The target is a FabA-like domain-containing protein from Chromatiaceae. Its binding site combines a short helical segment, the beginning of another helix, the neighbouring loops and a strand.

Target sequence: MQTSRMPTRRISIPLEHPVFEGHFPGRPIMPGSLLIDLVLAAWENSGGDPVTSVPSVKFHRPVAPGDTLVLHFTPTITGTGAGVRFTCLREETLVCSGLLAPQAP

Starting minibinder, 84 residues: MKFMEKVLKNVTKEEKKALYKEIVEKGKKRGDKESLELVERFENAPPDSFMALAFVVEFLLNYDKLKSPEDVVKYAKEVYKERQ

This is the structural model for those sequences.
Amino acid sequence: MQTSRMPTRRISIPLEHPVFEGHFPGRPIMPGSLLIDLVLAAWENSGGDPVTSVPSVKFHRPVAPGDTLVLHFTPTITGTGAGVRFTCLREETLVCSGLLAPQAP
Amino acid sequence: MKFMEKVLKNVTKEEKKALYKEIVEKGKKRGDKESLELVERFENAPPDSFMALAFVVEFLLNYDKLKSPEDVVKYAKEVYKERQ
């Protein structure tokens, strides 16, 4: 029996991110576009090939400062060639998923 | 911050203002709970802030299916031109 191994990374959403410097009422929520930048950085920091586009993404749950996410990356083939599927989990709950690719359509 | 940095570097303050108006209008026209909540997060972010832009880009990724920072920049410039 063989099992596949997939790159896994843990990231923490910083409590004091520069983007949070302004005043805003209530509980801050991490914008999905910034979460994507964290995902891209985690992929590159793990030695992954450069990716510059997001052919698909779904934001299932809001993410907040202080959250810790587990990222799973699975190399895949997209309609434009090689790409990467990712999932983001908070305590085993899916909060975000999508595809990354080296070029825009 | 490659995605957001590319967007920020390539749109002007006036182009951002036009984009913000467009996204509020789109959210209200969609009218669904998720779209309206996202617009509310944008509107509650500090004015003229990086955070506000980030929520707007999230809207575009979700609902306009723009796939790259270049797509977002192009869209912002088209919206600005249309609103002149």

The binder's fourth helix lies across target residues V19, P31, G32, S33, L34 and F59, while its N-terminus meets target D37. All structures and changes in binding described here are predicted rather than measured. Each variant is compared with its parent, the best design up to that point.

## Variant 1: E58L

Binder E58, in helix 4, hydrogen-bonds to the backbone of target G32 and rests against G32 and F59. For the E58L variant, we'd expect binding to be far weaker than the parent's. No reliable bound arrangement emerges, probably because leucine cannot supply that hydrogen bond and leaves a backbone group without its partner.

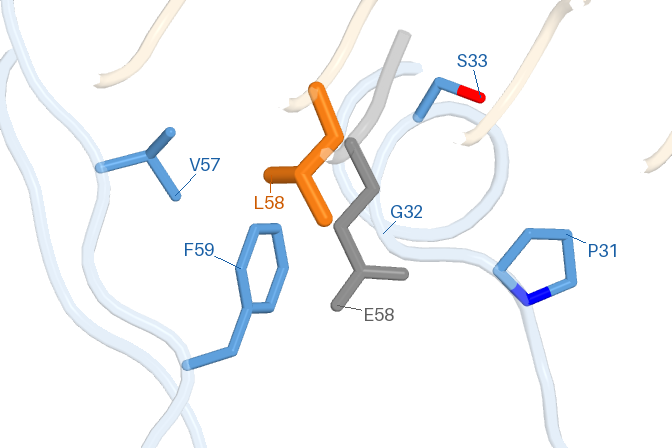
E58L near target G32, S33 and F59, with the old side chain gray, the new one orange and target residues blue. Only one of the repeated predictions is pictured each time, with dashes for its possible hydrogen bonds; only those that persist from model to model count as bonds in the text.

## Variant 2: K2S/K67Y

Both binder lysines sit in loops. K2 bonds through its backbone to target D37 and forms a salt bridge with E44; K67 pairs backbone to backbone with target V54 and touches P55 and P105. K2S/K67Y is expected to raise affinity, and becomes the parent.

S2 gives up the salt bridge but hydrogen-bonds to and nestles against target D37, while Y67 keeps the lysine's contacts. Binder M4 now also leans on D37, and binder F55 replaces P46 against target F24. A closer fit around D37 or a broader surface against P55 could explain the gain; the two substitutions cannot be separated.

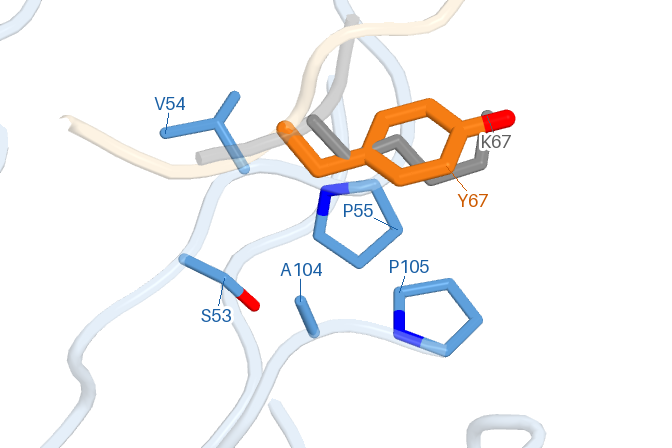
K67Y beside target V54, P55 and P105.

## Variant 3: E58L

In this parent, binder E58 still bonds to the target's G32 backbone and touches F59. In summary, E58L is a large predicted setback. Again the binder cannot be placed with confidence, suggesting that S2 and Y67 do not compensate for the missing polar contact.

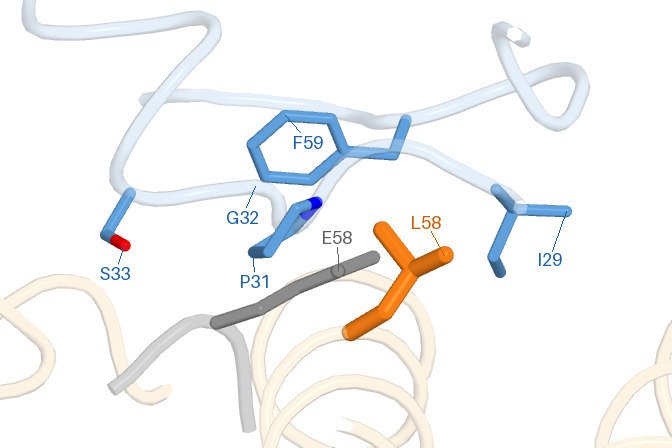
E58L with target I29, P31, G32 and F59.

## Variant 4: N62E

Binder N62, in helix 4, touches only target F59. We'd expect the N62E variant to bind more strongly than the parent, and it is carried forward.

E62 lies against target K58 and F59 and hydrogen-bonds to the F59 backbone. Its extra methylene probably provides the reach to engage the strand. Elsewhere, binder F3 picks up target L40, and binder F55 leaves target F24.

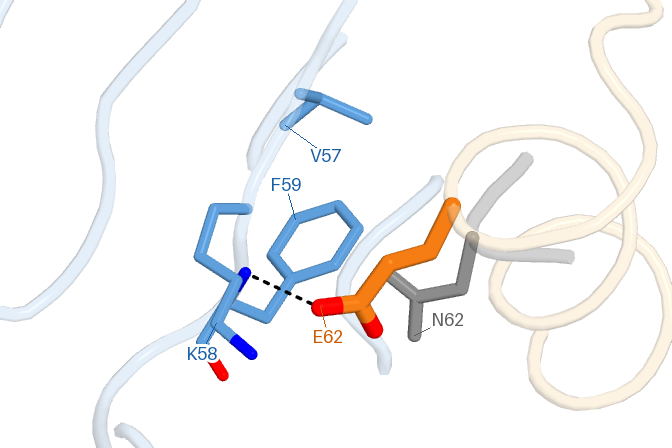
N62E alongside target V57, K58 and F59.

## Variant 5: F3N

Binder F3, in helix 1, contacts target L40 and bonds through its backbone to D37. F3N is expected to lower affinity sharply, and no convincing complex results. Asparagine has the same backbone groups, so the likely loss is the ring, which may both cover L40 and hold the N-terminus in position.

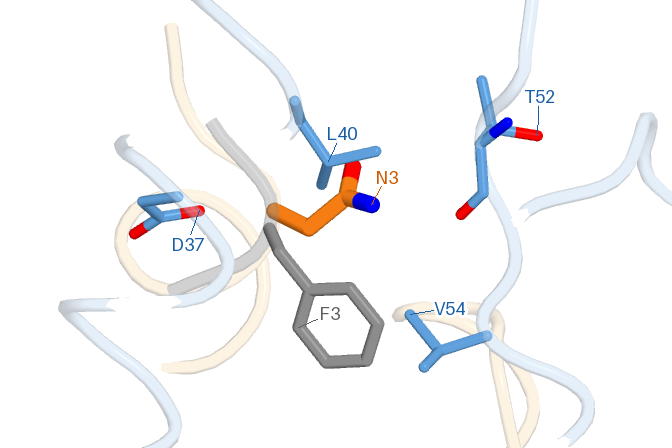
F3N overlaid on the parent's pose, near target D37 and L40.

## Variant 6: A45L

Binder A45 sits in a loop and only grazes target H23. The prediction for A45L is a large setback. The binder shifts on the target, and L45 finds no lasting contact. The loop may accommodate bulk poorly, but the contacts alone do not explain so large an effect.

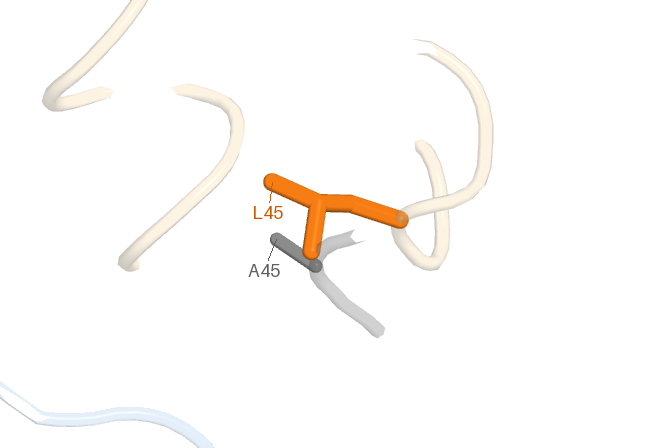
A45L, with the parent binder overlaid on the variant's pose.

## Variant 7: F42I/F55Q

Binder F42, in helix 3, has no consistent target contact; F55, in helix 4, rests on target I29 and P31. For F42I/F55Q, we'd expect stronger binding than the parent's, and both substitutions are kept.

I42 likewise stays off the target, and Q55 retains only P31, so the contacts offer no clear explanation. Glutamine may suit a partly exposed position, or isoleucine may improve the binder's own packing.

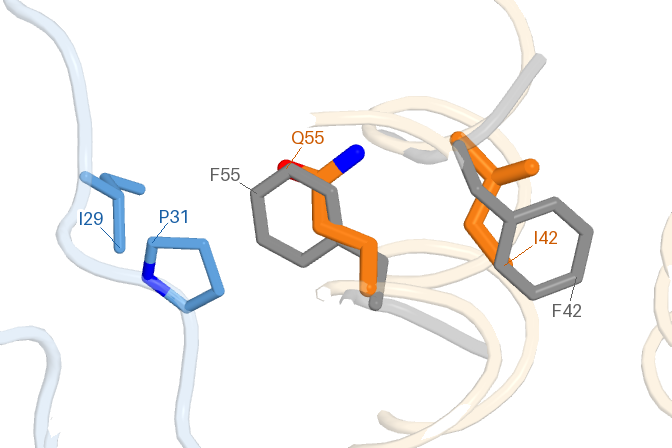
F55Q and F42I, shown with target I29 and P31.

## Variant 8: F3D/A54Y

Binder F3 meets target D37 and L40. Binder A54, in helix 4, sits against target P31 and L34 and bonds through its backbone to S33. F3D/A54Y is expected to lower affinity greatly.

There is no dependable pose to inspect. Aspartate removes the ring and brings a negative charge near target D37, a plausible cause given F3N, though the tyrosine's share is not isolated.

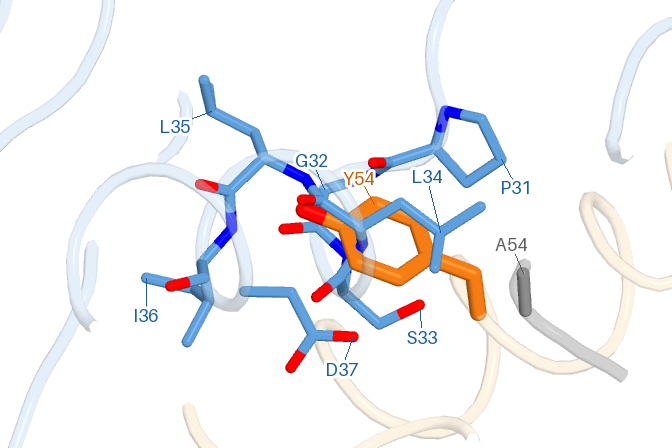
A54Y overlaid on the parent's pose, near target P31, S33 and L34.

## Variant 9: F50Q/E58A

In binder helix 4, F50 covers target V19 and L34, while E58 bonds to the target's G32 backbone. In short, F50Q/E58A is a major predicted setback, with no well-defined complex. Alanine, like leucine, cannot make the glutamate's hydrogen bond, which could account for the result whatever F50Q contributes.

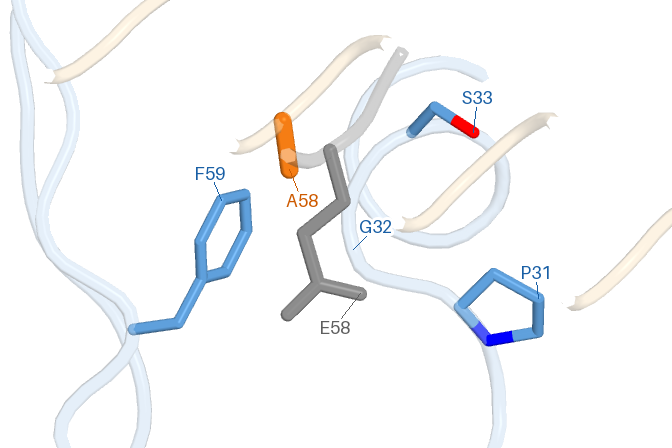
E58A overlaid on the parent's pose, near target G32 and F59.

## Variant 10: A45F/Y67K

Binder A45 now brushes target F24, and binder Y67 pairs with the target's V54 backbone and touches P55. We'd expect A45F/Y67K to bind far more weakly than the parent.

The binder's placement becomes uncertain. Lysine at 67 made the backbone pairing in the starting design, whereas enlarging A45 was damaging by itself, so suspicion falls mainly on the phenylalanine.

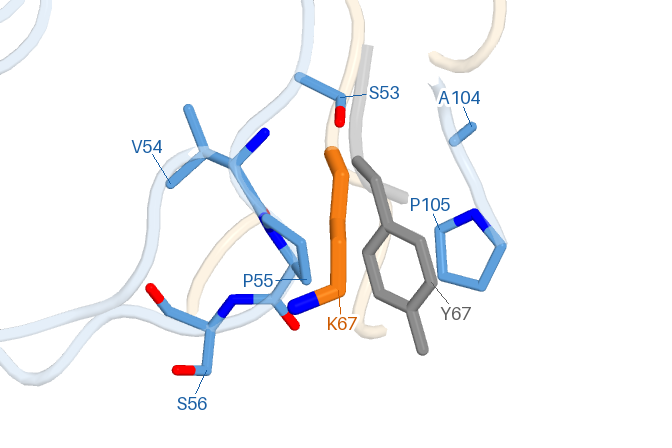
Y67K overlaid on the parent's pose, near target V54, P55 and P105.

## Variant 11: P46I/E62W

Binder loop residue P46 touches target F24. Binder E62 bonds to the target's F59 backbone and, in this parent, forms a salt bridge with target K58. P46I/E62W is expected to reduce affinity substantially.

No trustworthy pose emerges. Tryptophan cannot accept a hydrogen bond as glutamate does, and removing proline may loosen the loop; either could be responsible.

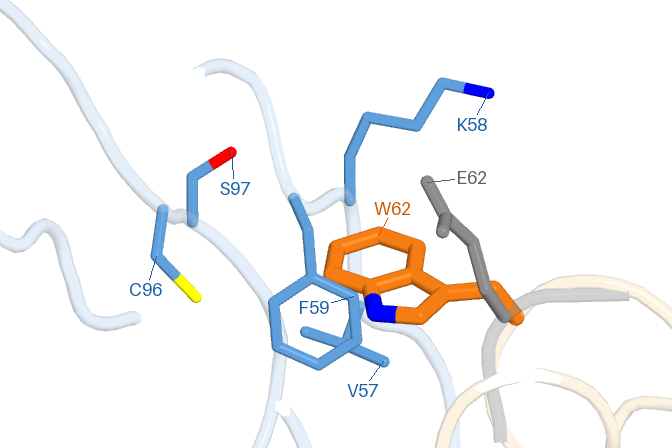
E62W overlaid on the parent's pose, near target V57, K58 and F59.

## Variant 12: M4I/Q55F

Binder M4, in helix 1, lies over target S33, L34 and D37, with a backbone hydrogen bond to D37. Binder Q55 touches target P31. The computed verdict on M4I/Q55F is a large setback.

I4 keeps S33 and L34 but loses D37, and F55 touches only P31. Binder S2 also loses its bond to D37, while binder P46 and M51 leave target F24 and P31, respectively. Beta-branched isoleucine may distort the helix's first turn, though the phenylalanine could contribute too.

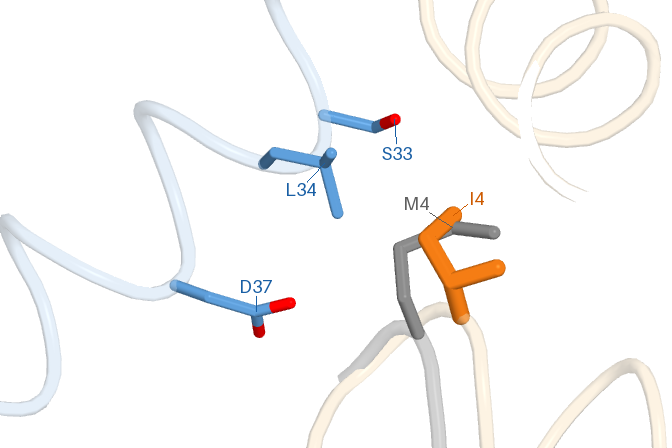
M4I beside target S33, L34 and D37.

## Variant 13: F50D/A54Y

Binder F50 contacts target V19 and L34; binder A54 meets target P31, S33 and L34. For F50D/A54Y, we'd expect binding on par with the parent's, so the parent stays.

D50 only skims V19, but Y54 spreads over V19, P31, S33 and L34 and preserves the backbone bond to S33. Binder M4 loses target L34, and binder P46 loses target F24. There appears to be room for tyrosine, at least alongside D50, which points further toward F3D as the problem in variant 8.

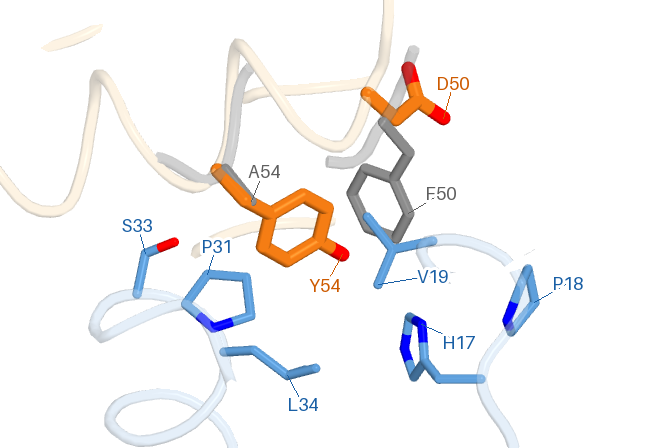
A54Y and F50D with target V19, P31, S33 and L34.

## Variant 14: E62Q/P69Q

Binder E62 engages the charge of target K58 and the backbone of F59; binder P69, in helix 5, scarcely reaches target T52. E62Q/P69Q is expected to leave affinity about intact, and is not adopted.

Q62 loses the salt bridge but keeps the packing and hydrogen bond, while Q69 makes no persistent contact. Binder F50 gains target P18, and binder P46 leaves target F24. Reaching the strand's backbone seems to matter more than charge.

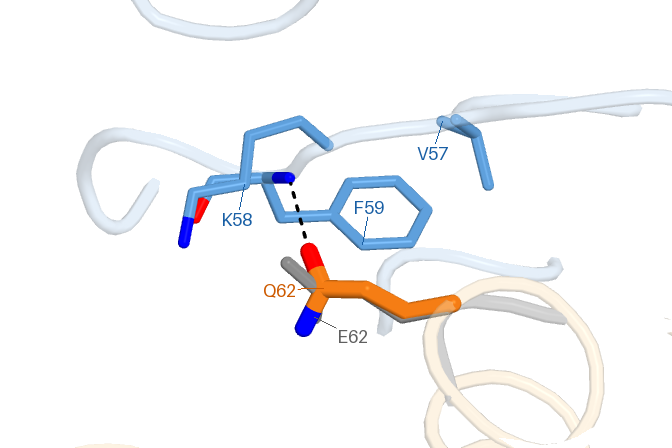
E62Q alongside target V57, K58 and F59.

## Variant 15: F50D

Here only binder F50, lying on target V19 and L34, is replaced. Overall, F50D is predicted to be a neutral change, and the parent is retained.

D50 still contacts V19 but not L34. Binder A54 also loses L34, and binder P46 loses target F24. The ring seems dispensable even without Y54, perhaps because this position lies at the rim, where a carboxylate can stay solvated.

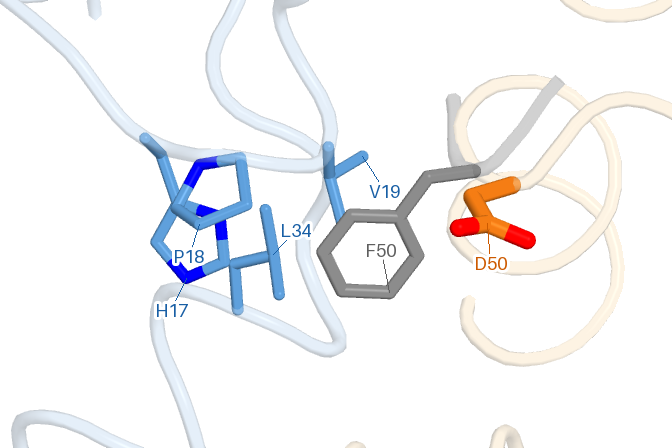
F50D near target H17, P18, V19 and L34.

## Variant 16: F3L/Q55F

Binder F3 touches target L40 and bonds to D37, while binder Q55 rests on target P31. We'd expect much weaker binding from F3L/Q55F than from the parent.

L3 keeps the backbone bond but no longer reaches L40. F55 contacts target I29 and P31, and binder A54 loses target L34. Leucine may be too short to replace the ring. However, Q55F also appears in variant 12, so neither substitution can take the blame alone.

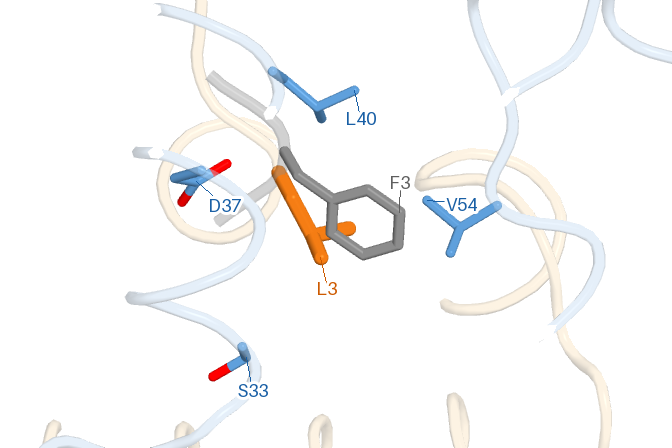
F3L near target S33, D37, L40 and V54.

## Variant 17: P46I/E58W

Binder P46 lies against target F24, and binder E58 bonds to the target's G32 backbone beside F59. P46I/E58W is expected to lower affinity severely, and yields no credible bound arrangement. Losing the glutamate's hydrogen bond would fit every other substitution at 58, although P46I is never tested alone.

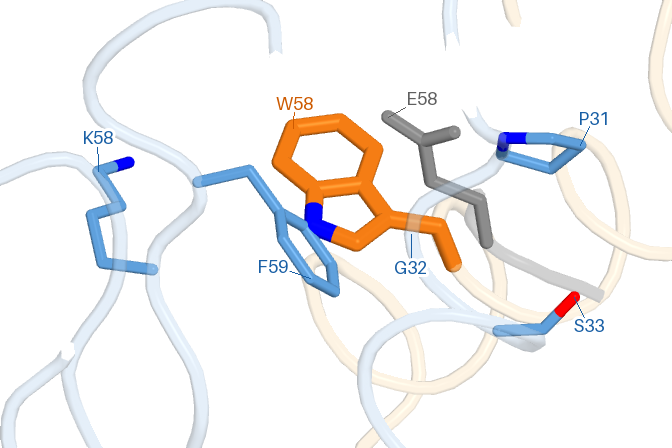
E58W overlaid on the parent's pose, near target G32, S33 and F59.

## The resulting design

The best design is variant 7, which carries K2S/F42I/F55Q/N62E/K67Y relative to the start. It is predicted to bind far better than the starting design, with a confidently modelled interface.

Final sequence: MSFMEKVLKNVTKEEKKALYKEIVEKGKKRGDKESLELVERIENAPPDSFMALAQVVEFLLEYDKLYSPEDVVKYAKEVYKERQ

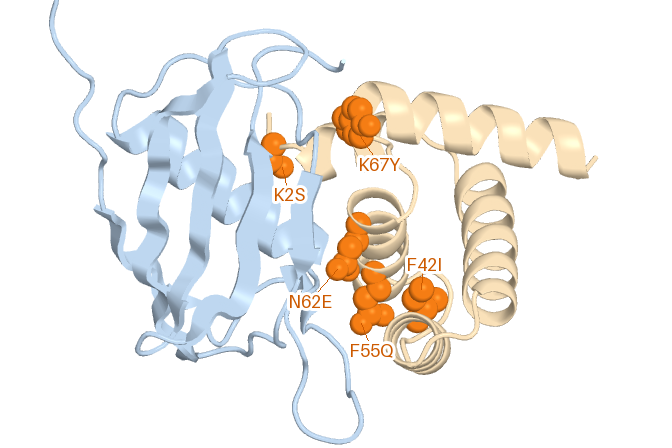
The whole final complex, with the target pale blue, the binder pale orange and side chains that differ from the start as orange spheres.

## What this target wants from a binder

The predictions favor a helix that offers hydrogen bonds to the target's backbone. Glutamate at binder position 58, facing target G32, is the clearest preference. Position 62 suits glutamate or glutamine, both long enough to reach the target's F59 backbone. Around them, binder M51 covers target V19, F20, F24 and P31, and binder V57 and L61 meet target S33, though these binder positions are untested.

At the N-terminus, the favored arrangement gathers S2, F3 and M4 around target D37, with the phenylalanine reaching target L40. Binder Y67 adds backbone pairing with target V54, and binder Q55 sits on target P31. The support for S2 with Y67, and for I42 with Q55, comes only from paired substitutions.

Binder position 50 tolerates aspartate, and with it position 54 accepts tyrosine, without predicted gain. The predictions argue against nonpolar replacements at 58, small polar residues at 3 and bulk at 45. Less certainly, they also disfavor leucine at 3, isoleucine at 4 or 46, phenylalanine at 55 and tryptophan at 62.